# Antibody mutations against a bacterial cytotoxin

Target, a bacterial cytotoxin: MKIIRSPRFDRAYKKLPNEIKELFKNKFRLFISSNMKHPSLRVKRIKGTKDIWEASIGMNYRFTFQKIESNVNLRVIGGHKVVEKP

Starting antibody Fv, numbered sequentially along each chain: VH: EVQLVESGGGLVKPGGSLRLSCAASGFTFSIFEMHWVRQTPEKRLEWVATINYNGSETYFPDSVKGRFTISRDNAKNSLYLQMNSLRAEDTAVYYCARMPYPPWDDPEYGKAVWGQGTTVTVSS VL: DIVMTQTPLSLSVTPGQPASISCKSSQRLDEEFEPGVVNWYLQKPGQSPQLLIYYDDDRASGVPDRFSGSGSGTDFTLKISRVEAEDVGVYYCMQEEDDHLTFGGGTKVEIK

The predicted pose of the binder on its target:
């Protein structure tokens, strides 16, 4: 599994509180090690999209991603409203 | 080690077309968003086009939208800019560029890479 | 469209003295869903632009620590704590967001 980071994800990540950055790091290790399947990630497809998914990192934060062949493209991270523009 | 080399610039009359190429080396081209940026004779820097890692998304300012297209060939580590309906105000040095990413675990991601540029002159 | 207003247009500095360059964006760059960042470039005479600062305040590899970036919202600043002869050239800010990149008009820095 290769991870591709969009600039939008990295810009959003830059603006996060430090506490949320640490939550993400811990959840992302779990995301990789469990191949996105750990129940606490609450991975689901975003309604109204073909191939955009979300995963929970806690404290009402989540990130969105695409599965493209053997790659995962990270799209944005933020509060629950990121699903309005995933 | 990391390199971008532009080519294809030249003198073109208004209304003409030109295709620029950019050869990339020394990094994994296929995972990076790429850009074209131009510098006018007045030394203004102007963004021209963006393409995401696999070419599925492209972006342009209104000044070139509909006249310019951007493409990439990841197998050849190459980036292209097709310029149609050229105008005098398109006269510039054209750079291909990779913008920096935060270097989480790889310091190479934090580097911007710009080529030396290729000159496009549009005049009668 | 976001406009980046860069000031001053030129700056003449005694070697060893500090310098400060400002960029102001026409819109906030800290929106949760469409966040933007500011990058800073130096173009030395006869060269391509080179990165100094990216993502508001991160110093690029190999850039001396006398260069620093700061700012948030609409106001962004590049500071040079001690200007040296090699720092002459034109400095540009650039905002970056999903579907638009905009450069400031540039600041020419000279040694007096």

All structures and binding effects described here come from computation, not from measurement.

## Trial 1: heavy-chain E33D + light-chain L29F

What happens when a glutamate shortens and a leucine becomes aromatic?

Result: The pair is predicted to be very harmful. In the starting design, heavy-chain E33 rests against target P7, while light-chain L29 only grazes target K15. The variant cannot be placed reliably on the target, so neither mutation can be singled out.

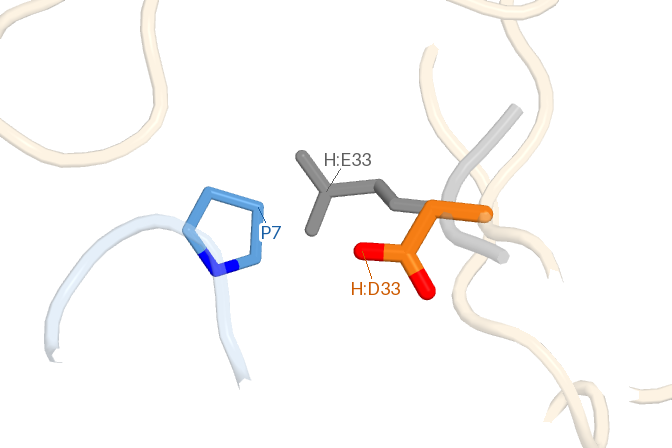
Heavy-chain E33D is overlaid on the earlier pose beside target P7, with the old side chain gray, the new one orange and the target blue. Here and below, any dashes link polar atoms that lie close in one sampled model; the discussion ignores those that don't recur across predictions.

## Trial 2: heavy-chain W104N

How does asparagine compare with tryptophan in CDR-H3?

Result: It comes out far behind in the prediction. Heavy-chain W104 lies against target R5, F9 and F24, and with asparagine no dependable binding arrangement emerges. A small polar amide probably cannot cover this largely aromatic patch.

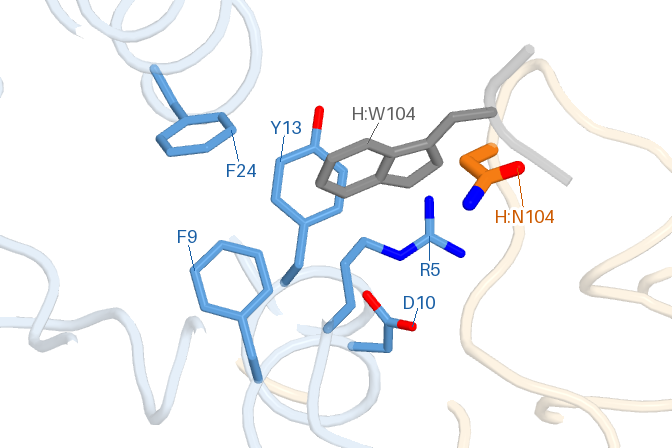
Heavy-chain W104N is overlaid on the earlier pose among target R5, F9, D10, Y13 and F24.

## Trial 3: heavy-chain Y101V

What does valine do in place of a tyrosine in the same loop?

Result: The prediction puts it far behind the running best. Heavy-chain Y101 contacts target R5 and P7, and the valine variant has no trustworthy placement. Losing the ring need not be the cause, since valine branches close to the backbone and may distort the loop.

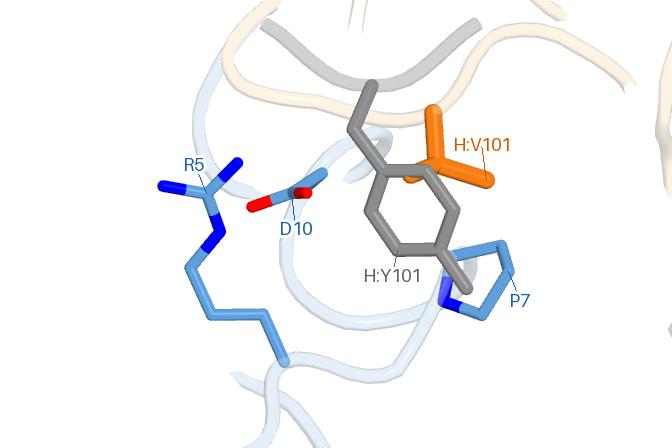
Heavy-chain Y101V is overlaid on the earlier pose near target R5, P7 and D10.

## Trial 4: light-chain F33N + Y55V

What if aromatic residues in CDR-L1 and CDR-L2 both shrink?

Result: This is predicted to be strongly harmful. Light-chain F33 touches target K81 and V82, while light-chain Y55 lies along target D10, R11 and K14 and makes a backbone hydrogen bond to K14. The modelled complex becomes uncertain, and either mutation could be responsible.

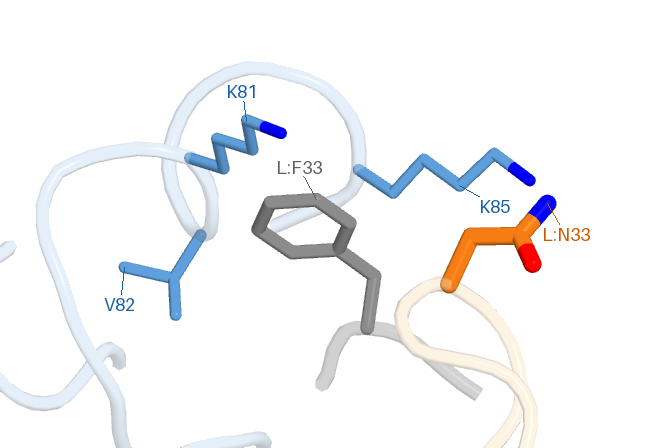
Light-chain F33N is shown with target K81, V82 and K85.

## Trial 5: light-chain P35G

How does the design respond when a CDR-L1 proline becomes glycine?

Result: It falls far behind in the prediction. Light-chain P35 sits against R11 and A12 on a target helix and forms a backbone hydrogen bond to R11. The variant has no reliable placement, perhaps because glycine both removes contact surface and loosens the loop.

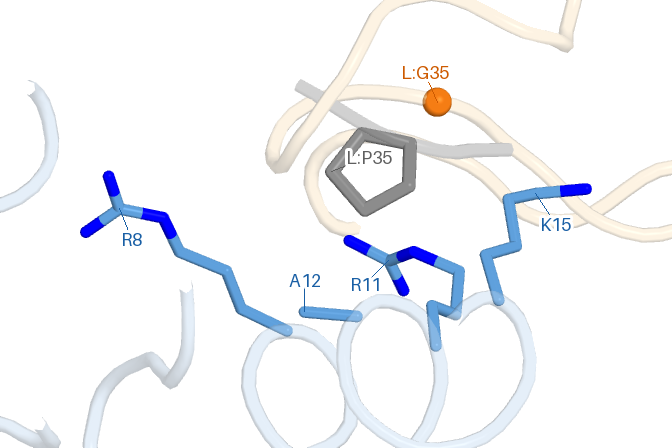
Light-chain P35G is shown with target R8, R11, A12 and K15.

## Trial 6: heavy-chain E33W

What follows when a CDR-H1 glutamate becomes tryptophan?

Result: The mutation is predicted to be very helpful, and this variant replaces the start as the running best. Glutamate touches only target P7, whereas tryptophan covers S6 too. A broad ring plausibly suits the nonpolar face of proline better than a charged group does. Elsewhere, light-chain E34 gains contact with target R8, and light-chain D99 forms a salt bridge with target R11.

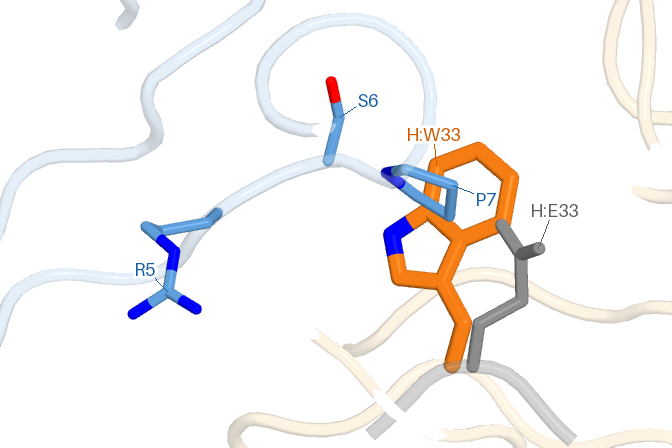
Heavy-chain E33W is shown with target R5, S6 and P7.

## Trial 7: heavy-chain W33Y

Does it matter which aromatic residue sits here?

Result: Tyrosine is predicted to be harmless, about level with tryptophan, which stays in the running best. It covers the same target residues, S6 and P7, and heavy-chain I31 picks up target K2. Either ring seems able to supply the flat surface.

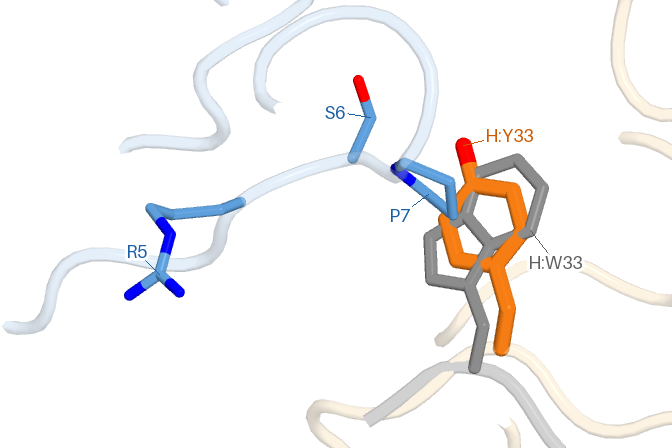
Heavy-chain W33Y is shown with target R5, S6 and P7.

## Trial 8: light-chain E34D

What is the effect of shortening a CDR-L1 side chain while keeping its charge?

Result: Aspartate comes out ahead in the prediction and is carried forward. Like the glutamate in the running best, it lies against target R8, but the salt bridge moves from R8 to R11. The shorter reach may position the negative charge better between these arginines.

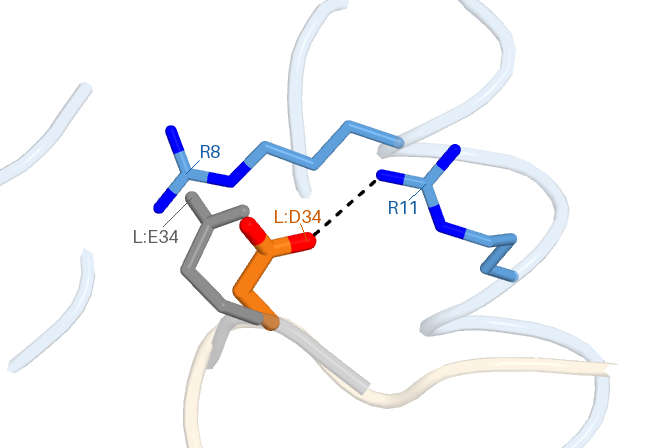
Light-chain E34D is shown with target R8 and R11.

## Trial 9: heavy-chain W33E + light-chain G36S

What if glutamate returns to CDR-H1 while a CDR-L1 glycine becomes serine?

Result: Together they are predicted to be very harmful. Heavy-chain position 33 keeps target P7 but loses S6, while the serine preserves the backbone hydrogen bond to target K15. Light-chain D34 loses target R8 and light-chain D99 loses target R11, although light-chain D98 picks up both. Trial 6 suggests that removing the ring is costly, and the serine's own effect is unknown.

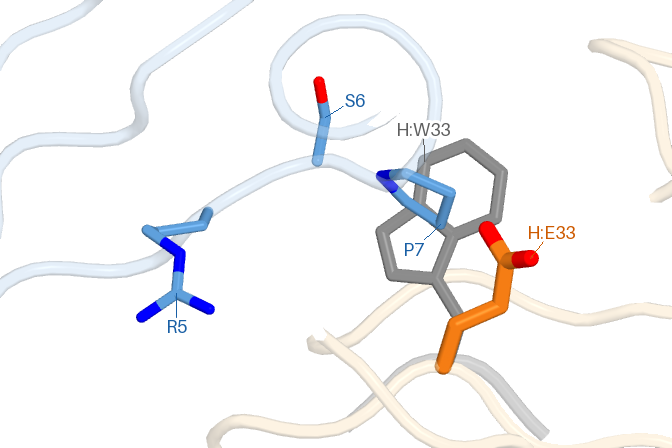
Heavy-chain W33E is shown with target R5, S6 and P7.

## Trial 10: heavy-chain W104Y + light-chain G36W

How do a smaller ring in CDR-H3 and an added one in CDR-L1 fare?

Result: The variant lands far behind in the prediction. In the running best, heavy-chain W104 nestles among target R5, F9, Y13, F24 and L74, and the backbone of light-chain G36 bonds to target K15. No reliable complex emerges after the change. Tyrosine may underfill the patch, the new tryptophan may crowd the helix, or both.

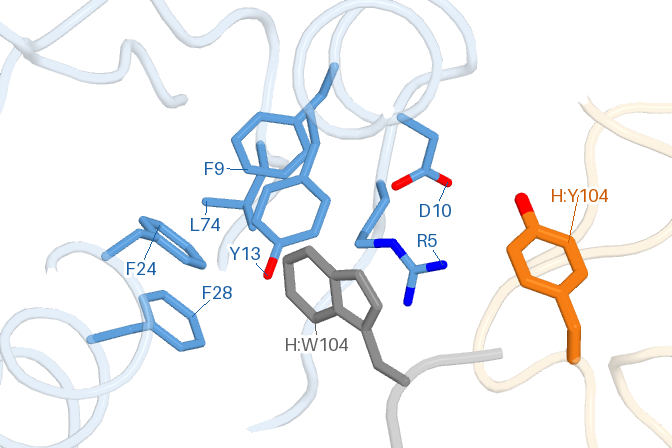
Heavy-chain W104Y is overlaid on the earlier pose among target residues including F9, Y13, F24 and L74.

## Trial 11: heavy-chain W104S

What about serine at this CDR-H3 position, on its own?

Result: It is predicted to be severely harmful. Serine holds none of the tryptophan's contacts steadily. Heavy-chain Y101 also loses target P7, and heavy-chain P102 loses its backbone hydrogen bond to target R5, which suggests that the tryptophan anchors the surrounding loop.

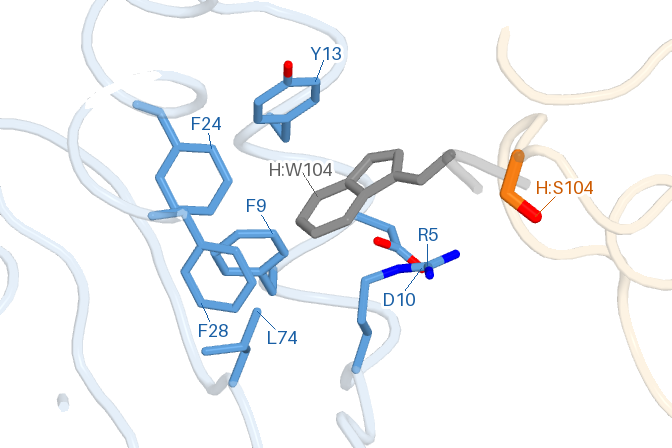
Heavy-chain W104S is shown among target residues including R5, F9, Y13 and F24.

## Trial 12: heavy-chain T28V

What comes of exchanging a hydroxyl for a methyl group in CDR-H1?

Result: Valine comes out behind in the prediction. Both residues merely brush target K2, so the local contacts do not explain the difference. Farther away, heavy-chain W104 gains target F28, while heavy-chain Y109 loses its hydrogen bond to the backbone of target I3, a loss that may contribute.

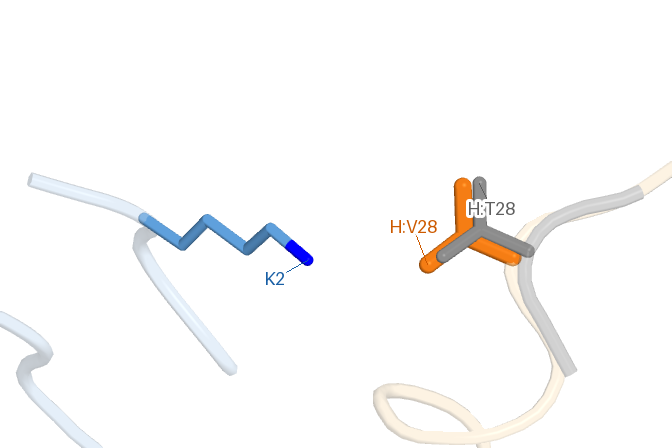
Heavy-chain T28V is shown with target K2.

## Trial 13: heavy-chain Y101G + light-chain F33E

What happens when glycine and glutamate replace aromatic residues in CDR-H3 and CDR-L1?

Result: The pair is predicted to be helpful, and both mutations join the running best. The tyrosine rests on target P7 and D10, whereas glycine only skims R5 and D10. Nearby, heavy-chain P102 gains target Y13, heavy-chain W104 gains target F28, and heavy-chain D105 forms a salt bridge with target R5. Light-chain E33 keeps the phenylalanine's contact with target K81. Glycine may let its loop settle closer, and glutamate may suit the lysine's charge, but their effects cannot be separated.

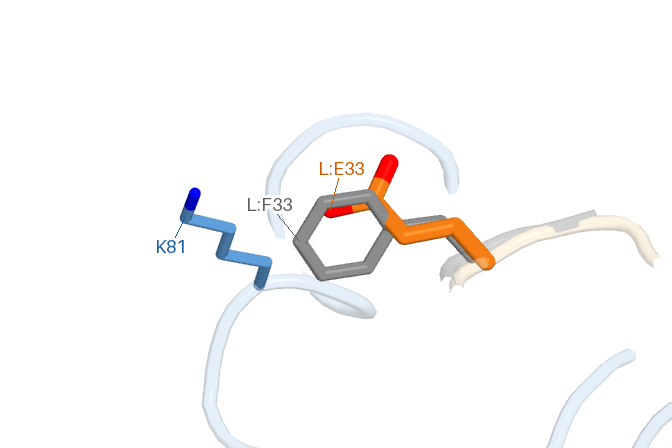
Light-chain F33E is shown with target K81.

## Trial 14: heavy-chain Y109E

How does glutamate fare in place of another CDR-H3 tyrosine?

Result: It trails the running best in the prediction. Heavy-chain Y109 hydrogen-bonds to the backbone of target I3 and leans on target R5, while glutamate makes no lasting contact. The light chain gains interactions with target R8, but CDR-H3 loses target Y13, F28 and L74. Tyrosine's reach and shape appear to suit this strand better than an added charge.

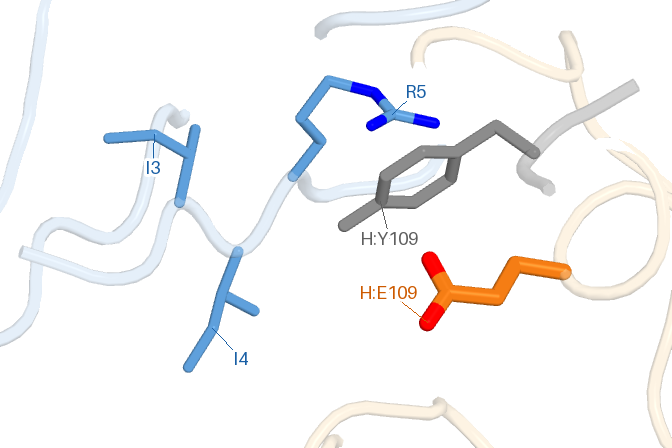
Heavy-chain Y109E is shown with target I3, I4 and R5.

## Trial 15: light-chain E96L + D99I

What if two acidic residues in CDR-L3 become hydrophobic?

Result: The change is predicted to be harmful. Both original residues form salt bridges with target R11. Leucine hardly reaches it, and isoleucine has no stable target contact. A new backbone hydrogen bond from light-chain D98 to target R11 apparently does not make up for the lost charge pairing.

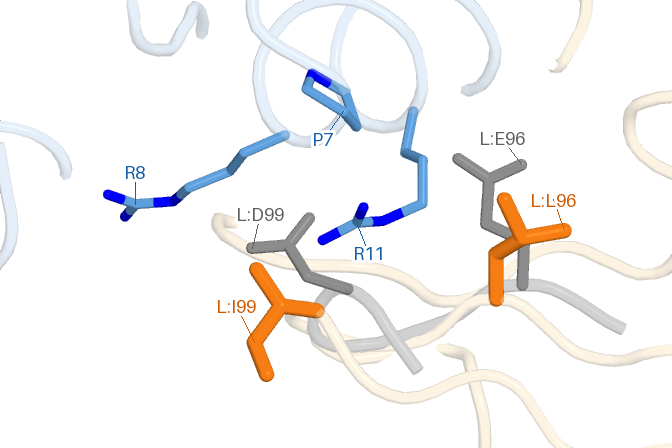
Light-chain E96L + D99I is shown with target P7, R8 and R11.

## Trial 16: heavy-chain W33P + light-chain D57G

What do proline in CDR-H1 and glycine in CDR-L2 do together?

Result: They come out far behind in the prediction. Proline touches target R5 and P7 instead of S6 and P7, and glycine gives up the salt bridge with target K14. Light-chain E33 also leaves target K81, and light-chain P35 no longer rests against target R11 and A12. Either mutation could be shifting the antibody's fit.

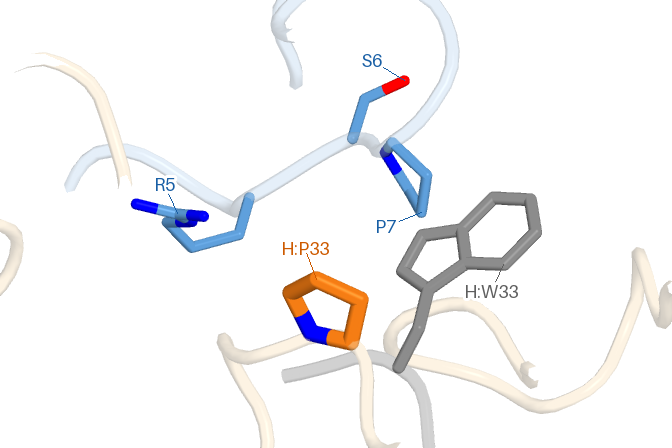
Heavy-chain W33P is shown with target R5, S6 and P7.

## Which design comes out best?

The design from trial 13 is the overall best, far ahead of the start in the prediction and with a confidently modelled interface. It carries heavy-chain E33W + Y101G and light-chain F33E + E34D.

Final sequence: VH: EVQLVESGGGLVKPGGSLRLSCAASGFTFSIFWMHWVRQTPEKRLEWVATINYNGSETYFPDSVKGRFTISRDNAKNSLYLQMNSLRAEDTAVYYCARMPGPPWDDPEYGKAVWGQGTTVTVSS VL: DIVMTQTPLSLSVTPGQPASISCKSSQRLDEEEDPGVVNWYLQKPGQSPQLLIYYDDDRASGVPDRFSGSGSGTDFTLKISRVEAEDVGVYYCMQEEDDHLTFGGGTKVEIK

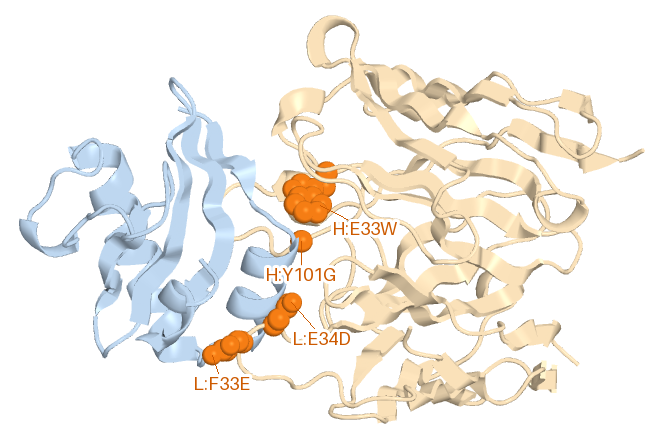
The final complex shows the target in pale blue, the antibody in pale orange and the side chains that differ from the start as orange spheres.

## What does this target want from a binder?

On the heavy chain, the predictions favor well-placed aromatic residues: W104 against the target patch around F9, Y13 and F24, tryptophan or tyrosine at position 33 over target S6 and P7, and Y109 beside target I3 and R5.

On the light chain, they favor acidic residues facing the target's positively charged helix. Light-chain D34, E96 and D99 pair with target R11, and light-chain D56, D57 and D58 meet target K14 and K15. Light-chain P35, G36 and Y55 add backbone hydrogen bonds to that helix. Heavy-chain G101 and light-chain E33 are favored as a pair.

The predictions argue against small polar residues at heavy-chain 104, glutamate at heavy-chain 33 or 109, valine at heavy-chain 28 or 101, glycine at light-chain 35, and hydrophobic replacements for the acidic pair in CDR-L3 that meets target R11.